The surface this binder covers is a patch of β-strands bearing hydrophobic and aromatic side chains, bordered by loops that offer hydrogen-bonding groups and a pair of prolines. It belongs to a WD40 repeat from a flowering plant (Mesangiospermae), and the binder is a nanobody.

Target sequence: MLYHTARINCLAWSPDNTMIATGSLDTCVIIYEISKPPSSRITIKGAHLGGVYGLAFTDNCNVVSSGEDACVRLWRLSPQ

Starting nanobody: EVQLVESGGGLVQAGGSLRLSCVASGISIRGLPLAWYRQPPGNERDWVATIWRADLRYADSVKGRFTVSRDNAKNTLYLQMNSLEPEDTATYYCWDFDRHIWGQGTLVTVSS

Computed backbone of the complex, before any changes:
Amino acid sequence: MLYHTARINCLAWSPDNTMIATGSLDTCVIIYEISKPPSSRITIKGAHLGGVYGLAFTDNCNVVSSGEDACVRLWRLSPQ
Amino acid sequence: EVQLVESGGGLVQAGGSLRLSCVASGISIRGLPLAWYRQPPGNERDWVATIWRADLRYADSVKGRFTVSRDNAKNTLYLQMNSLEPEDTATYYCWDFDRHIWGQGTLVTVSS
């Protein structure tokens, strides 16, 4: 499944406004490039046990997430 | 069943205004991240605007002319389009980031 199965709890924009990250209580983070079809999205399953509570881009290539599991994690995006 | 239904499109002269509606059924739009996209004839869908709580973002090509809003009581997302240009001609779709569903679209034609 490439979609959230629980309601989106948090959302962040990349600094250049080309990407959106969404986080859900389904434990997943999904990252979209808004100029591309939804099929090009990146899905991070199990990003936080218990669910994702917060998201932020630190730059256009890195997303930080926080969640119920009391963890903060960095996700490096590598478009090419 | 969850559905999004767009309406309010039509033929308008350049410089005119239209307000599009996207009525949701089977789901409450309260607190959902929602967006408008458009598909010009013969082209791919382009992002127009996104609303997430109080955060409103717009494509550069529509900034200052279009306003996205929602009415939770009517379960409806709106796009107010002012100062329309022929380049705004497209089928407009609403998009639900939560369930990844599109509406059927509403056609806007802007004549010069």
């Amino acid at each position: 499944m490439l979609y959230h199965t629980a309601r989106i709890n948090c959302l962040a924009w990349s600094p250049d406004n080309t990407m959106i990250a969404t986080g859900s209580l389904d434990t997943c983070v999904i990252i979209y490039e808004i100029s591309k079809p939804p099929s090009s999205r990146i899905t991070i399953k199990g990003a936080h046990l218990g669910g994702v509570y917060g998201l932020a881009f630190t730059d256009n290539c890195n997303v930080v997430s926080s969640g119920e599991d009391a963890c903060v994690r960095l996700w490096r995006l590598s478009p090419q | 069943e969850v559905q999004l239904v767009e309406s309010g499109g039509g033929l308008v002269q350049a410089g005119g205004s239209l307000r599009l509606s996207c009525v949701a059924s089977g789901i409450s739009i309260r607190g959902l991240p929602l967006a408008w996209y458009r598909q010009p004839p013969g082209n791919e869908r382009d992002w127009v605007a996104t609303i997430w709580r109080a955060d409103l973002r717009y494509a550069d090509s529509v900034k200052g002319r279009f306003t996205v809003s929602r009415d939770n009581a009517k379960n409806t997302l709106y796009l107010q389009m002012n100062s329309l240009e022929p380049e705004d001609t497209a089928t407009y779709y609403c998009w639900d980031f939560d369930r990844h569903i599109w509406g059927q679209g509403t056609l806007v034609t802007v004549s010069s």

All structures and binding effects here are computed, and experiments would be needed to confirm them. Numbering runs sequentially along each chain and follows no antibody scheme.

At the start, the binder's CDR1 places P33 against target I8 and L11. In CDR2, W52 lies along target I8, N9, C10 and L11, while T50 and R57 join framework W47 around target W13. CDR3 sets F97 against target I20 and Y32. Each trial makes substitutions in the working design, the best-scoring nanobody so far.

Trial 1 combines G31I with W52V and scores far below the starting design. Binder G31, in CDR1, only grazes target R7, whereas W52 covers the target stretch from I8 to L11. Valine may be too small to replace that ring, but the variant has no reliable modelled position, and either substitution could be responsible.

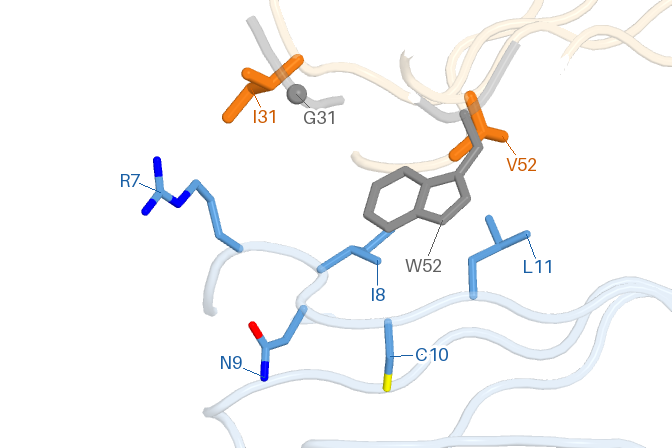
W52V and G31I are shown near target R7 through L11, with old side chains in gray, new ones in orange and target residues in blue. In every panel, a dashed line is a polar contact in that particular model; a bond that most other predictions lack is treated as absent in the text.

In trial 2, W52I and R57W give a design predicted to bind much worse. Binder R57 normally rests on target W13 and hydrogen-bonds to N17. Arginine suits that spot because it can lie against an aromatic ring while donating hydrogen bonds. A rigid tryptophan may not reach both partners, though the new contacts are uncertain.

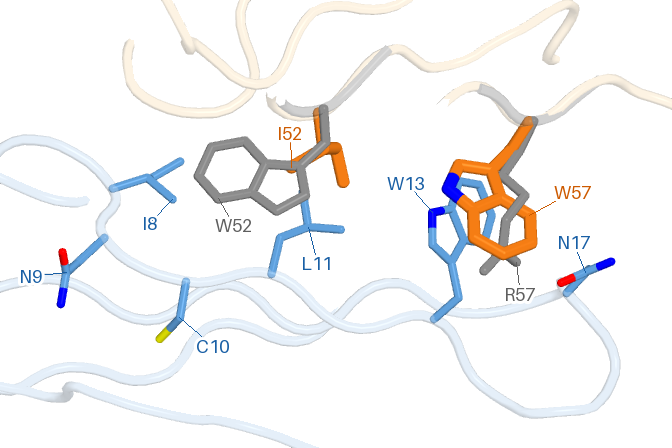
W52I and R57W are overlaid on the earlier pose beside target I8 through L11, W13 and N17.

D55G with R57L, trial 3, also scores far below the working design. Binder D55, in CDR2, merely brushes target W13. Leucine at 57 retains hydrocarbon surface, but its side chain cannot hydrogen-bond to target N17, which may help explain why no dependable complex emerges.

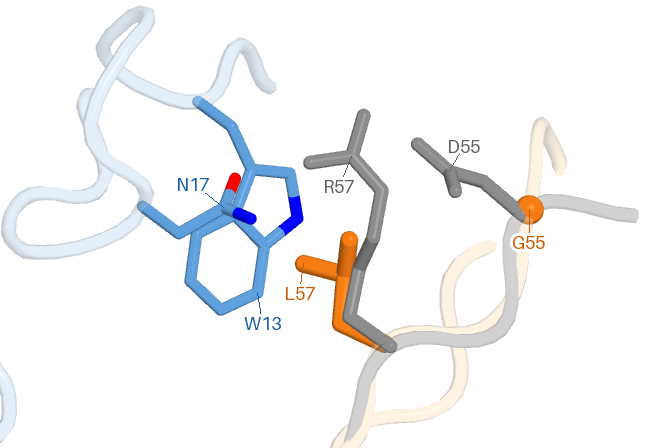
R57L and D55G are overlaid on the earlier pose near target W13 and N17.

Trial 4 makes W52T and D55Q, and predicted binding is much worse. The variant cannot be placed with confidence. Since D55 has so little contact to lose, the likelier cause is the exchange of a broad ring for small, polar threonine beside target I8 and L11.

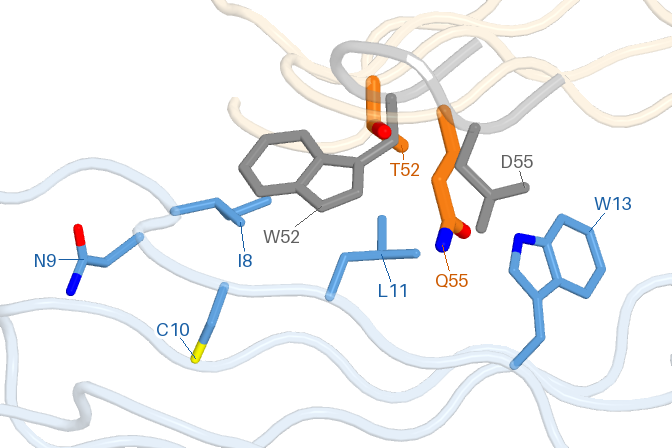
W52T and D55Q appear with target I8 through L11 and W13.

With W52A and F97V, trial 5 scores far below the working design. Both substitutions remove aromatic rings, one from target I8 through L11 and the other from target I20 and Y32. Shrinking them together plausibly leaves too little hydrophobic surface buried, although the resulting geometry is unresolved.

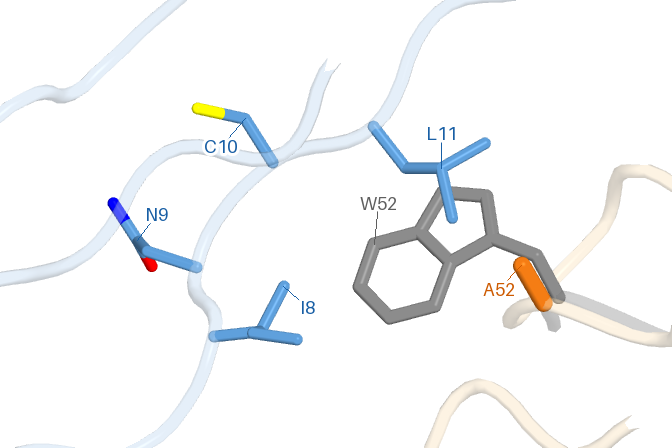
W52A is superimposed on the earlier pose against target I8 through L11.

Trial 6, T50S with R99I, is predicted to bind worse. Binder T50 sits against target W13, and R99, in CDR3, scarcely reaches target Y3. Serine keeps threonine's hydroxyl but lacks its methyl group, which may matter for packing. Without a trustworthy structure, that effect cannot be separated from R99I.

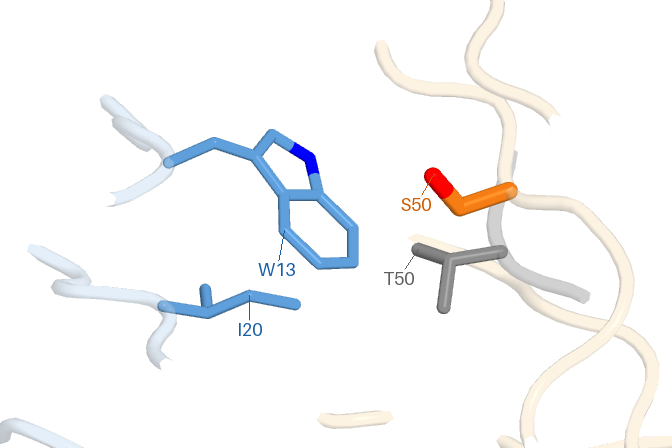
T50S is shown beside target W13 and I20.

L32I and R57G together put trial 7 far below the working design. The CDR1 substitution is conservative and affects a residue that only skims target R7. Glycine at 57 removes the whole side chain that meets target W13 and N17, making it the stronger suspect, though the variant's placement is uncertain.

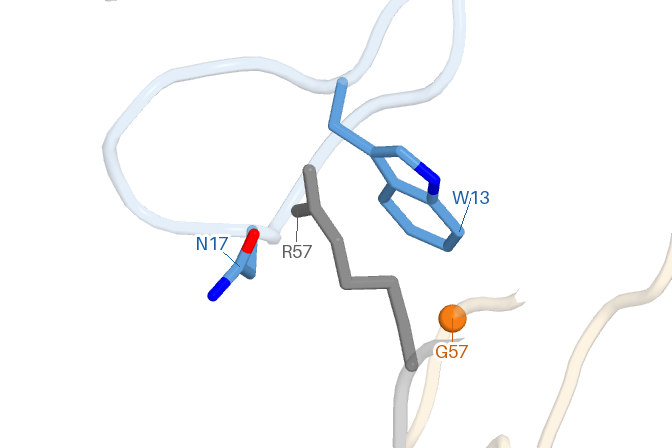
R57G is shown with target W13 and N17.

Trial 8 introduces F97V and D98M, and the design is predicted to bind worse. In CDR3, D98 lies against target I8 and hydrogen-bonds to its backbone, a bond methionine is poorly equipped to make. Valine also has less reach toward target I20 and Y32. Either could explain the lack of a settled binding position.

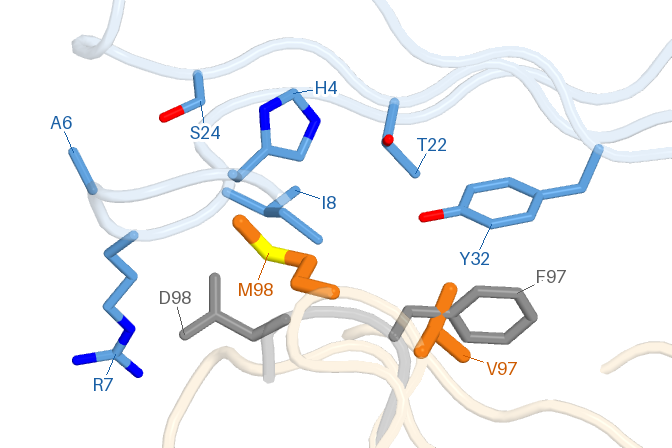
D98M and F97V are overlaid on the earlier pose near target R7, I8, T22 and Y32.

The pair in trial 9, G31F and R57Q, scores far below the working design. Glutamine can hydrogen-bond, but it is shorter than arginine and uncharged, so it may serve target W13 and N17 less well. Phenylalanine also adds bulk near target R7. No reliable structure distinguishes these explanations.

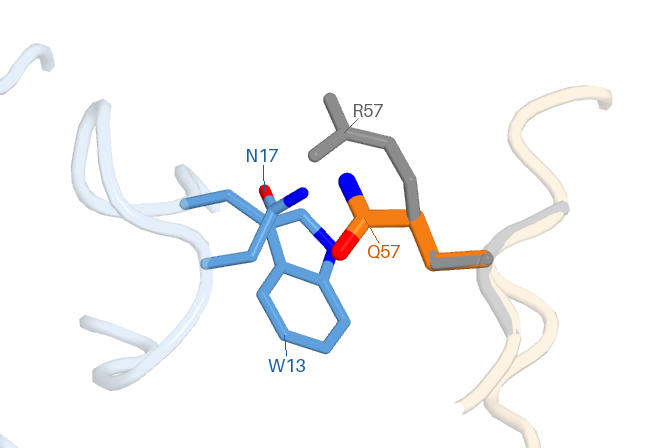
R57Q is superimposed on the earlier pose beside target W13 and N17.

Trial 10 pairs P33L with W52L and scores about level with the working design, which is retained. Binder position 33 shifts from target I8 and L11 to I20 and Y32, while L52 keeps only target L11. Hydrogen bonds from binder R53 to the target N9 backbone and from binder H100 to target Y32 disappear. New packing at 33 may offset these losses, and a ring at 52 is evidently dispensable in this combination.

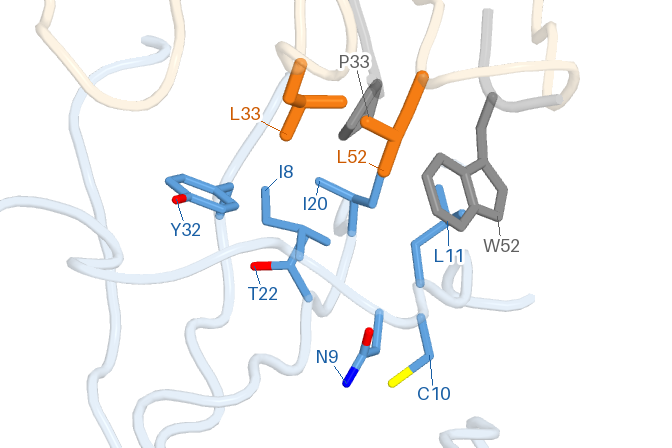
W52L and P33L appear among target I8 through L11, I20, T22 and Y32.

In trial 11, L32D and R57S make predicted binding much worse. Serine is probably too short to span target W13 and N17 as arginine does. Aspartate might attract nearby target R7, but the model is too uncertain to support such a pairing.

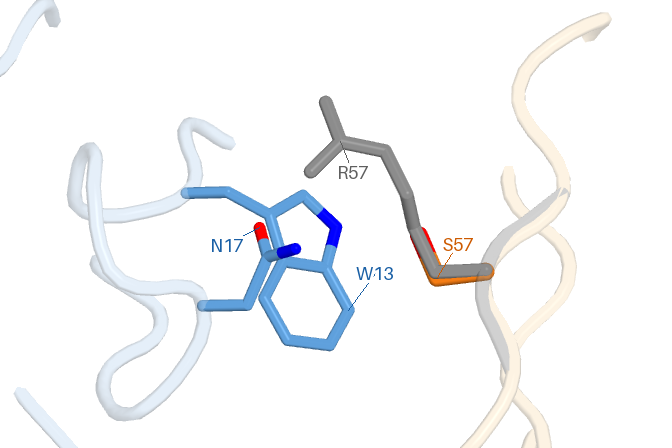
R57S is overlaid on the earlier pose with target W13 and N17.

Trial 12 makes R30E and P33L and scores above the working design. Binder L33 keeps proline's contacts with target I8 and L11 and adds I20, suggesting that it fills this hydrophobic patch more fully. Binder position 30 retains its backbone hydrogen bond to target R7, and its reversed charge may better suit that arginine. Binder R53 loses its bond to target N9. Neither substitution can be credited alone, and both are carried forward.

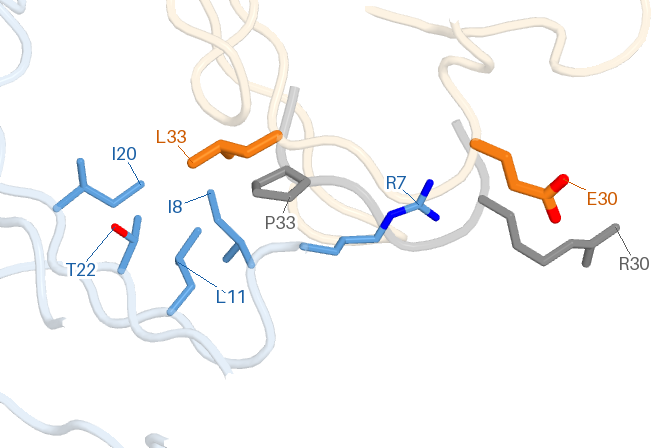
P33L and R30E are shown with target R7, I8, L11, I20 and T22.

E30Q with R57L, trial 13, scores far below this new working design. A backbone hydrogen bond to target R7 should remain possible with glutamine, although the negative charge is gone. Leucine again lacks a side-chain donor for target N17. These are chemical expectations, since the variant has no dependable placement.

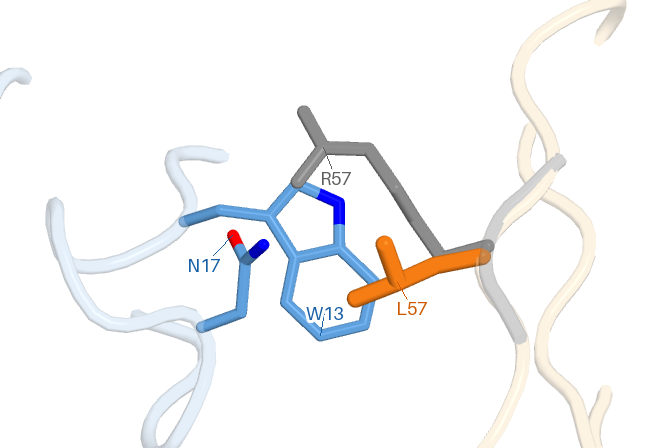
R57L appears beside target W13 and N17.

Trial 14 combines L33V and R57F and is predicted to bind much worse. Valine may fall short of the target patch formed by I8, L11 and I20. Phenylalanine could in principle stack on target W13, but cannot replace the hydrogen bond to N17. Where either actually settles is unclear.

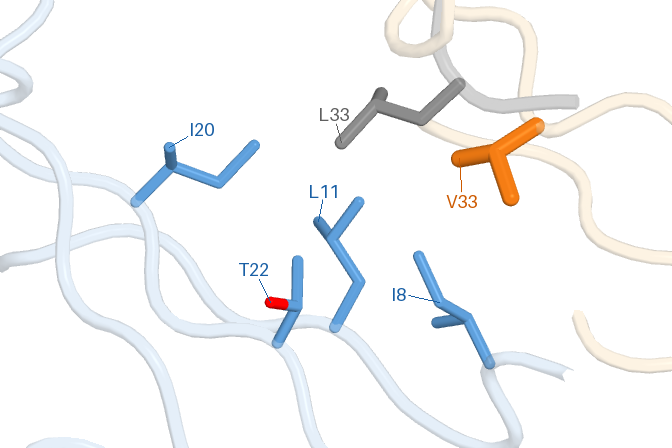
L33V is shown against target I8, L11, I20 and T22.

With W52F and A54T, trial 15 leaves predicted binding about unchanged. Binder F52 covers target I8 through L11 as tryptophan does, and CDR2 position 54 makes no lasting contact before or after. Binder L32 gains packing on target R7 and binder R53 recovers its bond to target N9, while binder L33 and W102 lose target L11 and P38, respectively. The changes may cancel, and the working design stands.

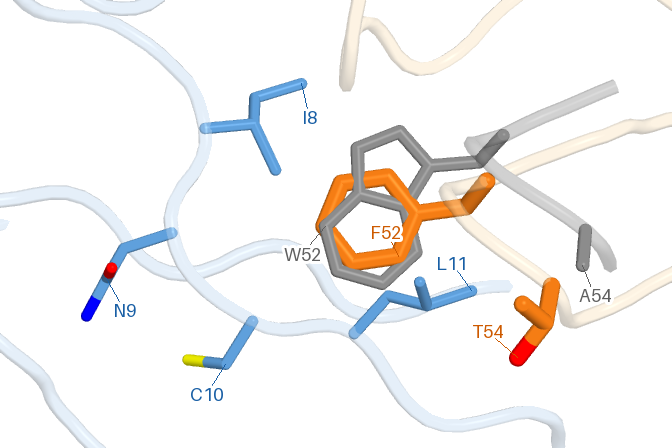
W52F and A54T are shown with target I8 through L11.

Trial 16, W52F with R99N, scores above the working design. Binder F52 again preserves the contacts along target I8 through L11, with the same gains at binder L32 and R53 and the same loss at L33. This time framework R45 also meets target P37, and W102 keeps target P38. Binder position 99 has no steady contact in either form, so its direct contacts do not explain the difference from trial 15. Both substitutions enter the working design.

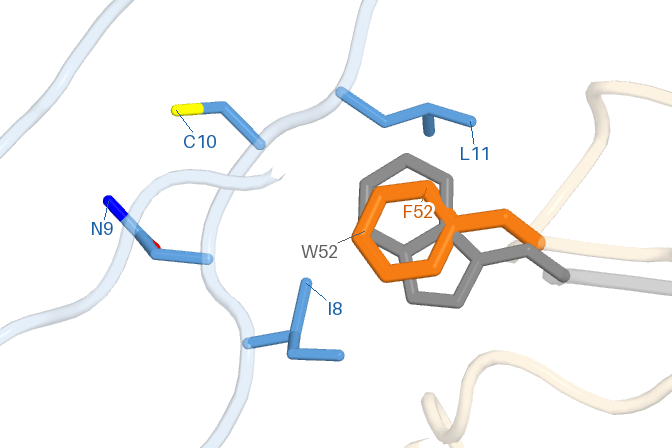
W52F appears against target I8, N9, C10 and L11.

In trial 17, L33Y and D55L yield a design predicted to bind much worse. Binder L33 fits against target I8 and I20, where a larger, hydroxyl-bearing ring may be crowded. Binder D55 only lightly touches target L11 and W13, but could influence the shape of CDR2. The new arrangement cannot be modelled confidently.

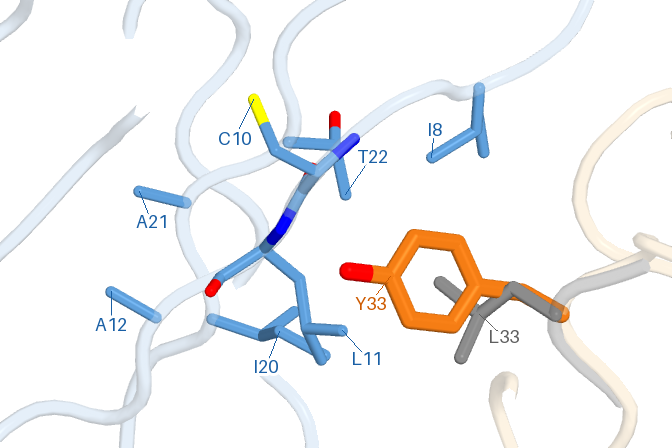
L33Y is overlaid on the earlier pose near target I8, L11, I20 and T22.

Trial 18 introduces S28E and F97L and scores far below the working design. CDR1 position 28 loses its faint contact with target R7. Binder F97 by now lies against target Y32, I34 and P38, whereas leucine only grazes I8 and Y32. Framework Y37 and W102 also lose target P38, and framework R45 loses target P37. This suggests that the ring helps seat the framework against that target loop, although S28E may contribute.

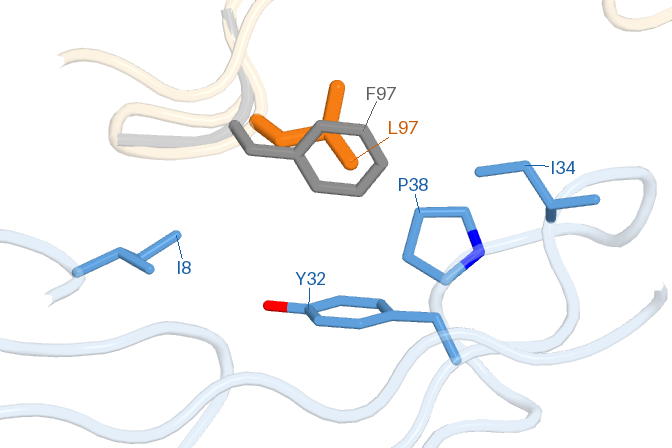
F97L is shown with target I8, Y32, I34 and P38.

The best design overall comes from trial 16 and carries R30E, P33L, W52F and R99N. It scores far above the starting nanobody, and its interface is predicted with moderate confidence.

Final nanobody: EVQLVESGGGLVQAGGSLRLSCVASGISIEGLLLAWYRQPPGNERDWVATIFRADLRYADSVKGRFTVSRDNAKNTLYLQMNSLEPEDTATYYCWDFDNHIWGQGTLVTVSS

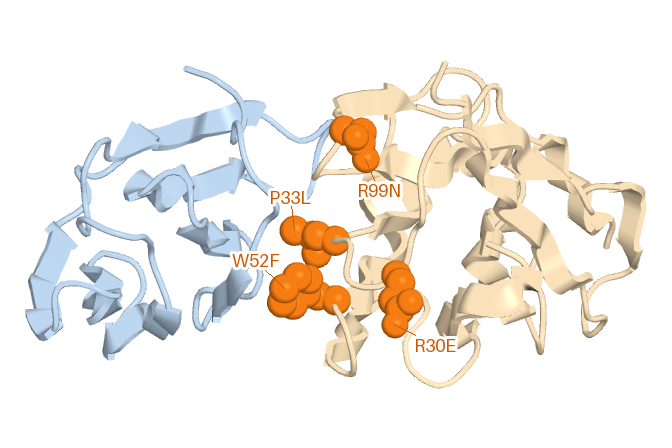
The whole complex shows the target in pale blue and the binder in pale orange, with side chains that differ from the start as orange spheres.

The predictions favor a binder that covers this target's hydrophobic patch with well-fitted side chains. At binder position 33, that means leucine against target I8 and I20, accompanied by glutamate at 30 near target R7. At binder 52, phenylalanine or tryptophan spans target I8 through L11, while leucine is tolerated alongside P33L. They also favor binder R57 against target W13 and N17, supported by T50 and W47, and binder F97 against target Y32, I34 and P38, with framework residues packed around the target's prolines. Binder R53 and D98 supply hydrogen bonds to the target backbone.

The predictions disfavor small or β-branched residues at binder 52, valine or tyrosine at 33, smaller aliphatic residues at 97, and every replacement tried at 57. Because the substitutions always come in pairs, the firmest guidance is what recurs with different partners: keep arginine at 57, and avoid stripping the broad packing surfaces from 52 and 97.